# Substitutions in a nanobody designed against dynein light chain

The starting design was a 119-residue nanobody (VHH) that had no well-defined way of sitting on its target, a eukaryotic dynein light chain.

Target sequence: MSEELQQESVDITSAALEKFTIEKDIAAQIKKEFDRRHGPTWHVVVGKNFGSYVTHETKHFIYFYVGSLAILIWKS

Starting nanobody: QVQLVESGGGLVQAGGTLKLSCAASGSSIIFKYAAWYRQAPGKQRELVASIYGSGSTKYADSVKGRFTISKDNAENTLYLRMNSLKPEDTAVYYCKALIEEYDPSYLYWGQGTQVTVSS

Co-folded model of the target and the binder:
Amino acid sequence: MSEELQQESVDITSAALEKFTIEKDIAAQIKKEFDRRHGPTWHVVVGKNFGSYVTHETKHFIYFYVGSLAILIWKS
Amino acid sequence: QVQLVESGGGLVQAGGTLKLSCAASGSSIIFKYAAWYRQAPGKQRELVASIYGSGSTKYADSVKGRFTISKDNAENTLYLRMNSLKPEDTAVYYCKALIEEYDPSYLYWGQGTQVTVSS
């Protein structure tokens, strides 16, 4: 993921975690902000135990943890 | 678990200099992304300076030319040198880092250090 998108992933996720506790609400907030800033279509999964198999645009994918919470963000 | 601990804050007169440190606990860590943020009372948190795994840096316009972010990989420490401080720079400063241990990456942040600039 590009340097700008890495920075935004950290900032947007941090802000969403300050506002919401329910995983689907966190994911929705992150997606809305990415779509607003960069255009559709972004996808977000937030959870603790999941597998994933996705197709994404080159350099438009990030996967990281905040504590035990996994954050997956991509564009396709 | 990695811990980030900020230090170096305090009270300083306008025009002064401070150097903040953010020490990461642990061994064999790789900073994929690290940054300093600040939050003044009643205001939103803002990004101050970023450093990427490549060593590239980016600064907020309000601090460009006055602040310098750097890292010391041997010491697992992130720094912010702040010159020509203004009262508007008064805030709690804290670091955040996206750290890759051995796949996946983890986001950590510290508790912050207070910087107060008197006029």

All structures and binding effects described here came from computation, not experiment. Residues are numbered sequentially along each chain, not by an antibody scheme. Each variant was built on and compared with the template, meaning the best design up to that point.

## p.Tyr106Ala

Against the starting template, p.Tyr106Ala was predicted to leave binding about the same. Ala106, in the binder's CDR3, lay against target Tyr65, but the template's placement was too uncertain to show what the larger ring had been doing. Tyr106 was retained.

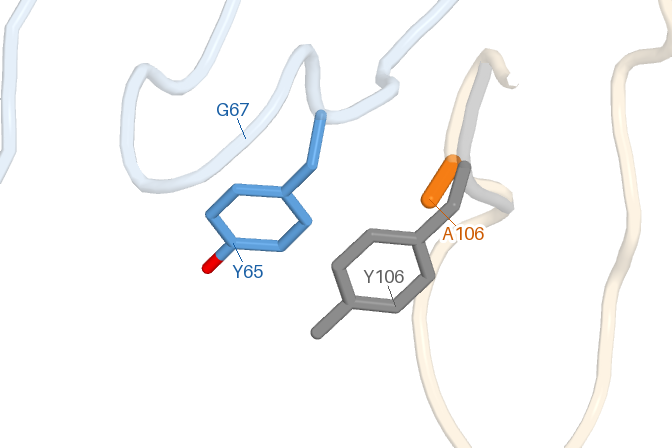
The p.Tyr106Ala site with target Tyr65 and Gly67, showing the old side chain in gray, the new one in orange and target residues in blue. Here and below, any dashes link polar atoms that lie close in one sampled model; a bond that most other predictions lack is treated as absent in the text.

## p.Lys32Leu + p.Lys58Glu

The binder with p.Lys32Leu + p.Lys58Glu underperformed the template in the prediction. The pair removed a positive charge from CDR1 and reversed one in CDR2. Neither design docked convincingly, so no contact explained the loss, and neither substitution was kept.

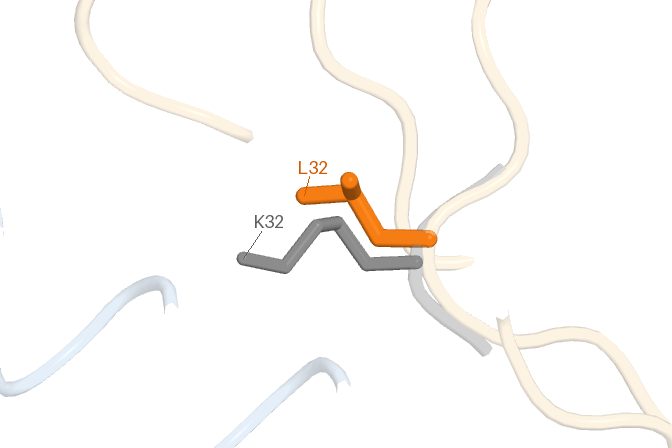
The p.Lys32Leu site, with the old binder laid onto the new pose and no target residue near enough to draw.

## p.Ser105Glu + p.Leu107Phe

The modeled complex suggested that p.Ser105Glu + p.Leu107Phe loosened binding. CDR3 acquired an acid and a bulkier hydrophobic group, but the binder still had no reliable placement. The cost could not be assigned to either change, and both were dropped.

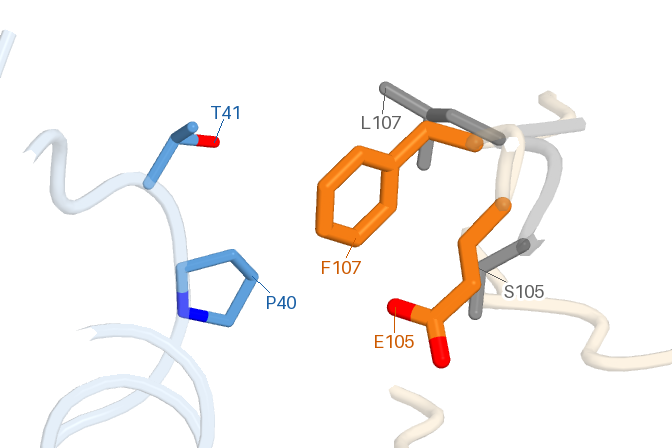
The p.Ser105Glu + p.Leu107Phe sites with target Pro40 and Thr41, the old binder laid onto the new pose.

## p.Ser50Gly

Given p.Ser50Gly, the binder was expected to bind much as before. This removed a small hydroxyl side chain from CDR2. With docking unresolved in both designs, it said little about the position, and Ser50 stayed.

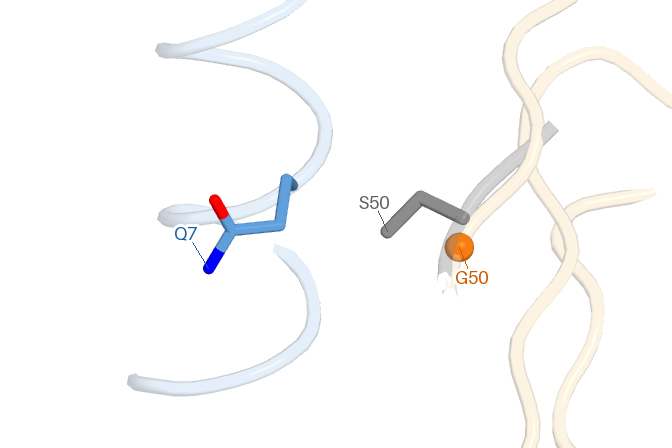
The p.Ser50Gly site with target Gln7.

## p.Tyr52Phe

Relative to the template, p.Tyr52Phe was predicted to make a better binder. The nanobody now took up a defined position, with Phe52 of CDR2 resting on Glu3 and Gln7 in the target's N-terminal helix. Although both are polar, their methylene groups offer a surface for a ring. Losing the hydroxyl may have let the ring settle there without a polar group to satisfy. This variant became the template.

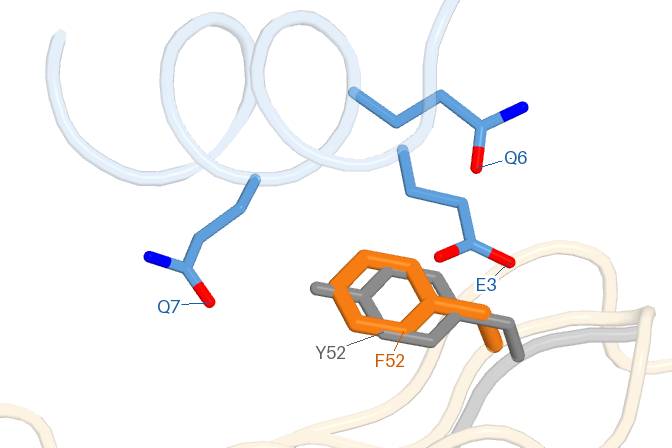
The p.Tyr52Phe site with target Glu3, Gln6 and Gln7.

## p.Pro104Arg

The binder with p.Pro104Arg outbound the template by a wide margin in the prediction. In CDR3, Pro104 had lain against Tyr63 and Tyr65 of a target strand, whereas Arg104 kept only Tyr65. Elsewhere, binder Lys96 gained contact with target Val10, and binder Ser105 with target Phe64.

Arginine's long chain and flat guanidinium group suit an aromatic neighbor, and no salt bridge appeared. The benefit may also have come from releasing proline's backbone constraint, letting the loop fit the strand more closely. Arg104 was carried forward.

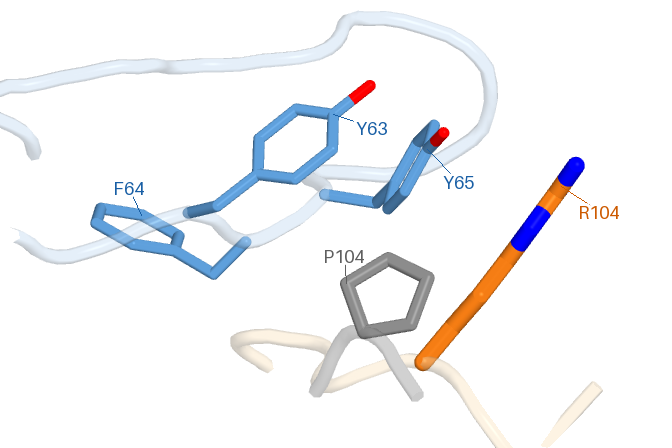
The p.Pro104Arg site with target Tyr63, Phe64 and Tyr65.

## p.Lys32Leu + p.Ser105Leu

The modeled complex indicated that p.Lys32Leu + p.Ser105Leu tightened binding. Binder Lys32 had only grazed target Gln6, while Leu32 packed against it. Binder Ser105 had touched target Phe64 and made a backbone-to-backbone hydrogen bond with Tyr65. Leu105 preserved both and also reached target Met1 and Ile62, a hydrophobic cluster well suited to leucine.

Further contacts formed between binder Lys96, Leu98 and Leu107 and target Ser14, Gln6 and Thr13, respectively, suggesting closer seating along the helix. The credit could not be divided between the two leucines, and both entered the template.

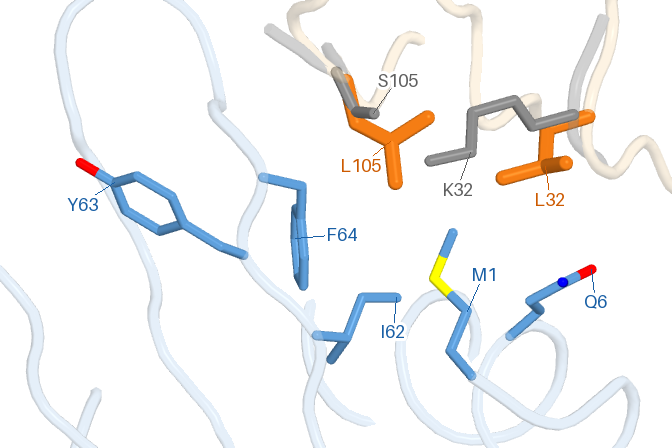
The p.Lys32Leu + p.Ser105Leu sites with target Met1, Gln6, Ile62, Tyr63 and Phe64.

## p.Lys58Ser

With p.Lys58Ser, the binder was likely to bind about as well as the template. Lysine and serine alike only brushed target Gln7, so this CDR2 position seemed peripheral, needing neither length nor positive charge. The template kept Lys58.

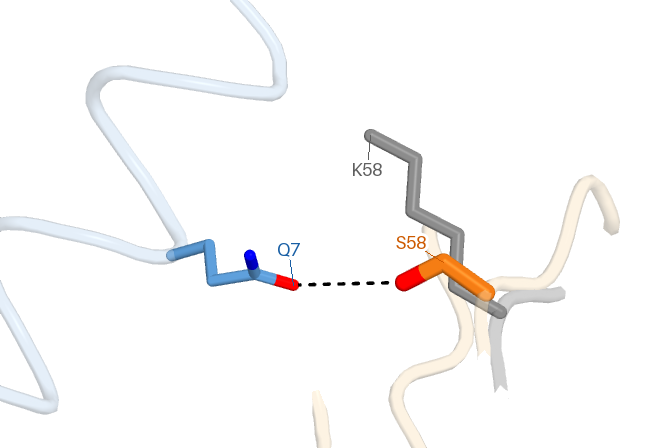
The p.Lys58Ser site with target Gln7.

## p.Leu32Lys + p.Phe52Tyr

Against the template, p.Leu32Lys + p.Phe52Tyr was predicted to give a poorer binder. Both substitutions restored starting residues. Binder Lys32 again made only glancing contact with target Gln6. Binder Tyr52 stayed on target Glu3 but exchanged packing on Gln7 for a hydrogen bond to it. That bond evidently did not make up for the nonpolar contact lost across the two sites, though their shares were not separable. Leu32 and Phe52 remained.

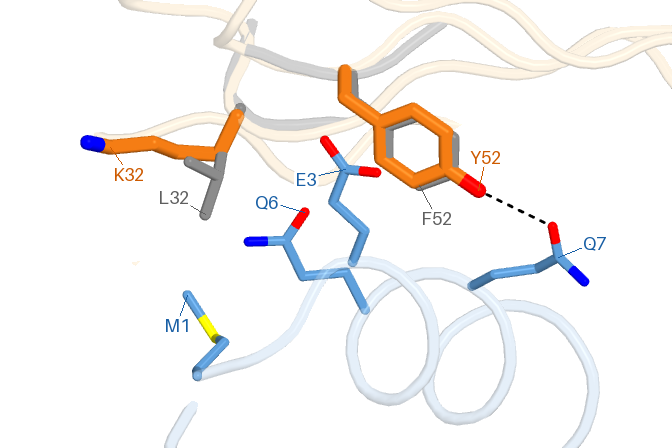
The p.Leu32Lys + p.Phe52Tyr sites with target Met1, Glu3, Gln6 and Gln7.

## p.Phe52Lys + p.Leu105Lys

The binder with p.Phe52Lys + p.Leu105Lys fell far below the template in predicted binding. Binder Lys52 kept target Glu3 and formed a salt bridge with Glu4, but left Gln7. Binder Lys105 retained target Ile62, Phe64 and the backbone bond to Tyr65, but lost Met1.

Binder Ser54 gained a backbone hydrogen bond to target Glu3. However, binder Tyr33 came off target Gln6, and binder Leu47 and Ser50 both lost target Gln7. An exposed salt bridge was probably poor compensation for this, and a charge beside the hydrophobic cluster may have added to the cost. The variant was discarded.

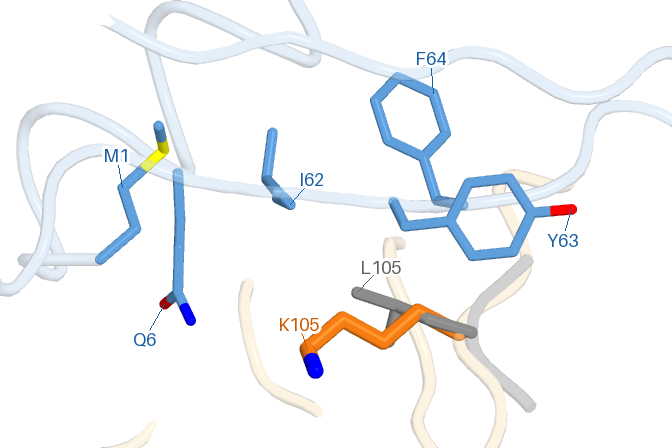
The p.Leu105Lys site with target Met1, Gln6, Ile62, Tyr63 and Phe64.

## p.Phe52Val

The model suggested that p.Phe52Val weakened binding. Binder Val52 touched target Glu3 but not Gln7. As in the double lysine variant, binder Ser54 gained its backbone bond to target Glu3, while binder Tyr33 lost target Gln6 and binder Leu47 and Ser50 lost target Gln7.

A change at position 52 alone was thus enough to disturb these neighbors. Hydrophobicity did not appear sufficient, and the ring's breadth probably helped seat the surrounding surface. Phe52 was kept.

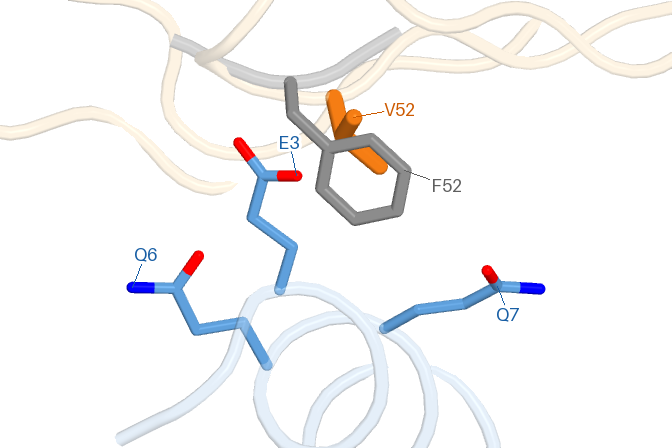
The p.Phe52Val site with target Glu3, Gln6 and Gln7.

## p.Leu98Met + p.Leu107Phe

Given p.Leu98Met + p.Leu107Phe, the binder was expected to bind less well. In the template's CDR3, Leu98 lay on target Gln6, Val10 and Phe64. Binder Leu107 contacted target Val10, Thr13, Phe64 and Val66, and its backbone hydrogen-bonded to that of Tyr65. Together the leucines bridged helix and strand.

The variant docked differently, with binder Met98 on target Val66, binder Phe107 on target Leu17 and Val66, and that backbone bond gone. Both replacements were hydrophobic, so shape was the likelier problem, at one site or both. The leucines stayed.

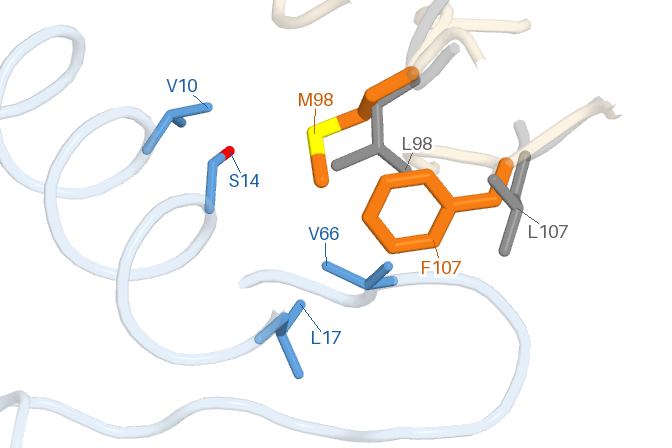
The p.Leu98Met + p.Leu107Phe sites with target Val10, Ser14, Leu17 and Val66, the old binder laid onto the new pose.

## p.Phe52Arg + p.Ser56Gly

Compared with the template, p.Phe52Arg + p.Ser56Gly was predicted to leave a much poorer binder. Binder Arg52 lay against target Glu3 and Glu4 instead of Glu3 and Gln7. Binder Gly56 lost the serine's hydrogen bond to target Glu3 and made no lasting contact.

Once more, binder Ser54 gained a backbone bond while Tyr33, Leu47 and Ser50 lost the same helix contacts. That pattern had accompanied every nonaromatic residue at position 52, although removing the Ser56 hydroxyl may have deepened the loss here. Neither substitution was adopted.

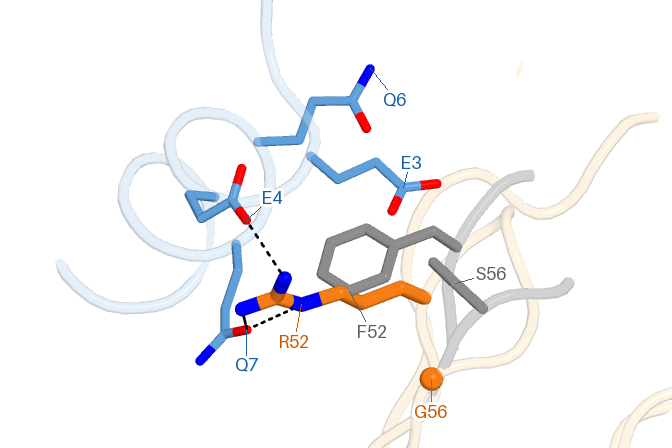
The p.Phe52Arg + p.Ser56Gly sites with target Glu3, Glu4, Gln6 and Gln7.

## p.Tyr33Ser

The binder with p.Tyr33Ser badly underperformed the template in the prediction. Tyr33 of CDR1 had covered target Gln6, Gln7 and Val10, spanning a turn of helix, whereas serine scarcely reached Gln6. Binder Lys96, Leu98 and Leu107 also lost their contacts with target Ser14, Gln6 and Thr13, respectively. A new hydrogen bond from binder Tyr37 to target Gln7 did not compensate. The Tyr33 ring apparently both covered the helix and supported CDR3 against it, and it was retained.

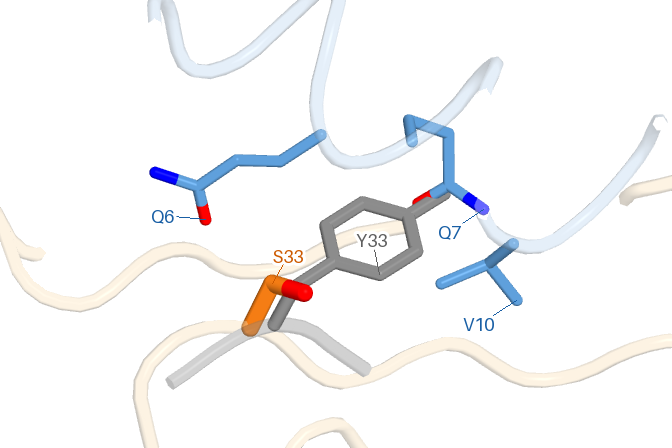
The p.Tyr33Ser site with target Gln6, Gln7 and Val10.

## p.Gly55Asp

The modeled complex pointed to looser binding with p.Gly55Asp. Neither residue at this CDR2 position touched the target consistently, so contacts did not explain the result. The loop may need glycine's flexibility, or the added acid may have been unwelcome near the target's glutamates. Gly55 stayed.

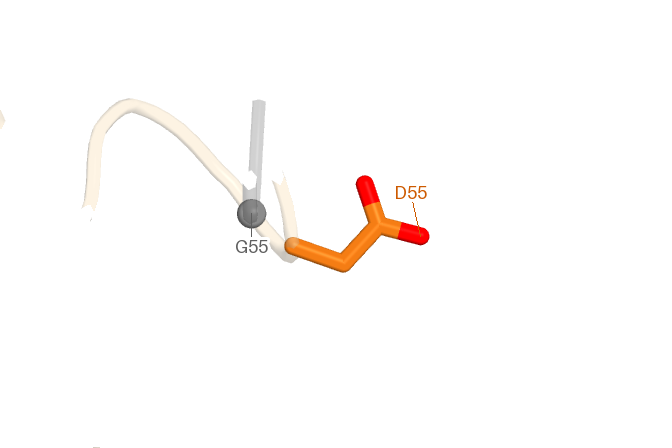
The p.Gly55Asp site, with no target residue near enough to draw.

## p.Leu32Arg + p.Leu107Asn

With p.Leu32Arg + p.Leu107Asn, the binder was likely to bind far worse. It no longer had a dependable placement at all. Binder Leu32 had rested on target Gln6, and binder Leu107 had filled the largely nonpolar space between helix and strand. A polar amide would plausibly fit that space poorly, but the arginine may also have contributed. The template was unchanged.

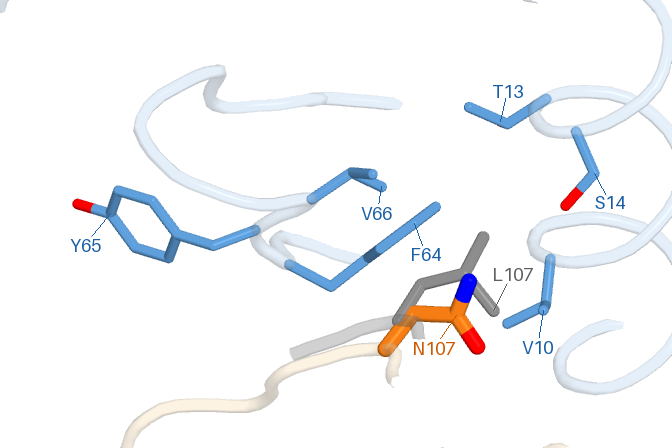
The p.Leu107Asn site with target Val10, Thr13, Ser14, Phe64, Tyr65 and Val66.

## The resulting design

The best design carried p.Lys32Leu + p.Tyr52Phe + p.Pro104Arg + p.Ser105Leu. It was predicted to bind far better than the starting nanobody, through a confidently modeled interface.

Final nanobody: QVQLVESGGGLVQAGGTLKLSCAASGSSIIFLYAAWYRQAPGKQRELVASIFGSGSTKYADSVKGRFTISKDNAENTLYLRMNSLKPEDTAVYYCKALIEEYDRLYLYWGQGTQVTVSS

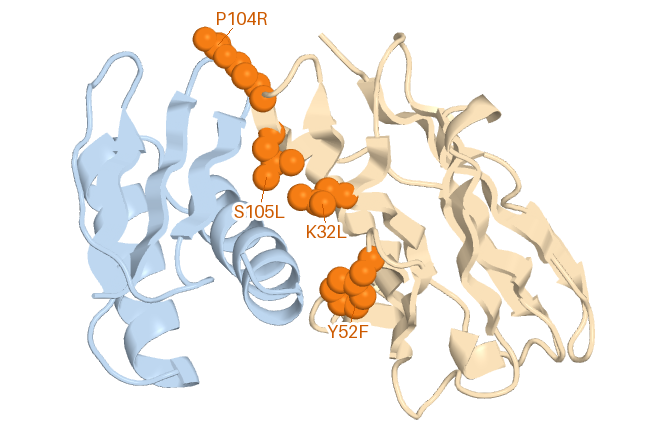
The whole final complex, with the target in pale blue, the binder in pale orange and side chains differing from the start as orange spheres.

## What this target wants from a binder

The predictions favored a binder that gripped both the target's N-terminal helix and its strand from Ile62 to Val66. On the helix, they favored broad rings: binder Tyr33 over target Gln6, Gln7 and Val10, and binder Phe52 over target Glu3 and Gln7. Binder Leu32, gained as part of a pair, added packing on target Gln6.

Along the strand, they favored arginine over proline at binder position 104, beside target Tyr65. Leucines at binder positions 98, 105 and 107, tested only in paired substitutions, surrounded target Phe64, and the last two made backbone hydrogen bonds with target Tyr65.

Polar contacts completed the modeled interface, though none was tested alone in the docked design. Binder Ser54 and Ser56 hydrogen-bonded to target Glu3, binder Ser50 to target Gln7, binder Tyr37 to target Asp11, and binder Lys96 to target Ser14. Binder Arg45 formed a salt bridge with target Glu18.

The predictions argued against shrinking either ring, replacing Gly55 with an acid, or trading the binder's leucines for polar or differently shaped side chains. Despite the helix's acidic residues, every variant that swapped a packing side chain for a positive charge on that side was predicted to bind worse.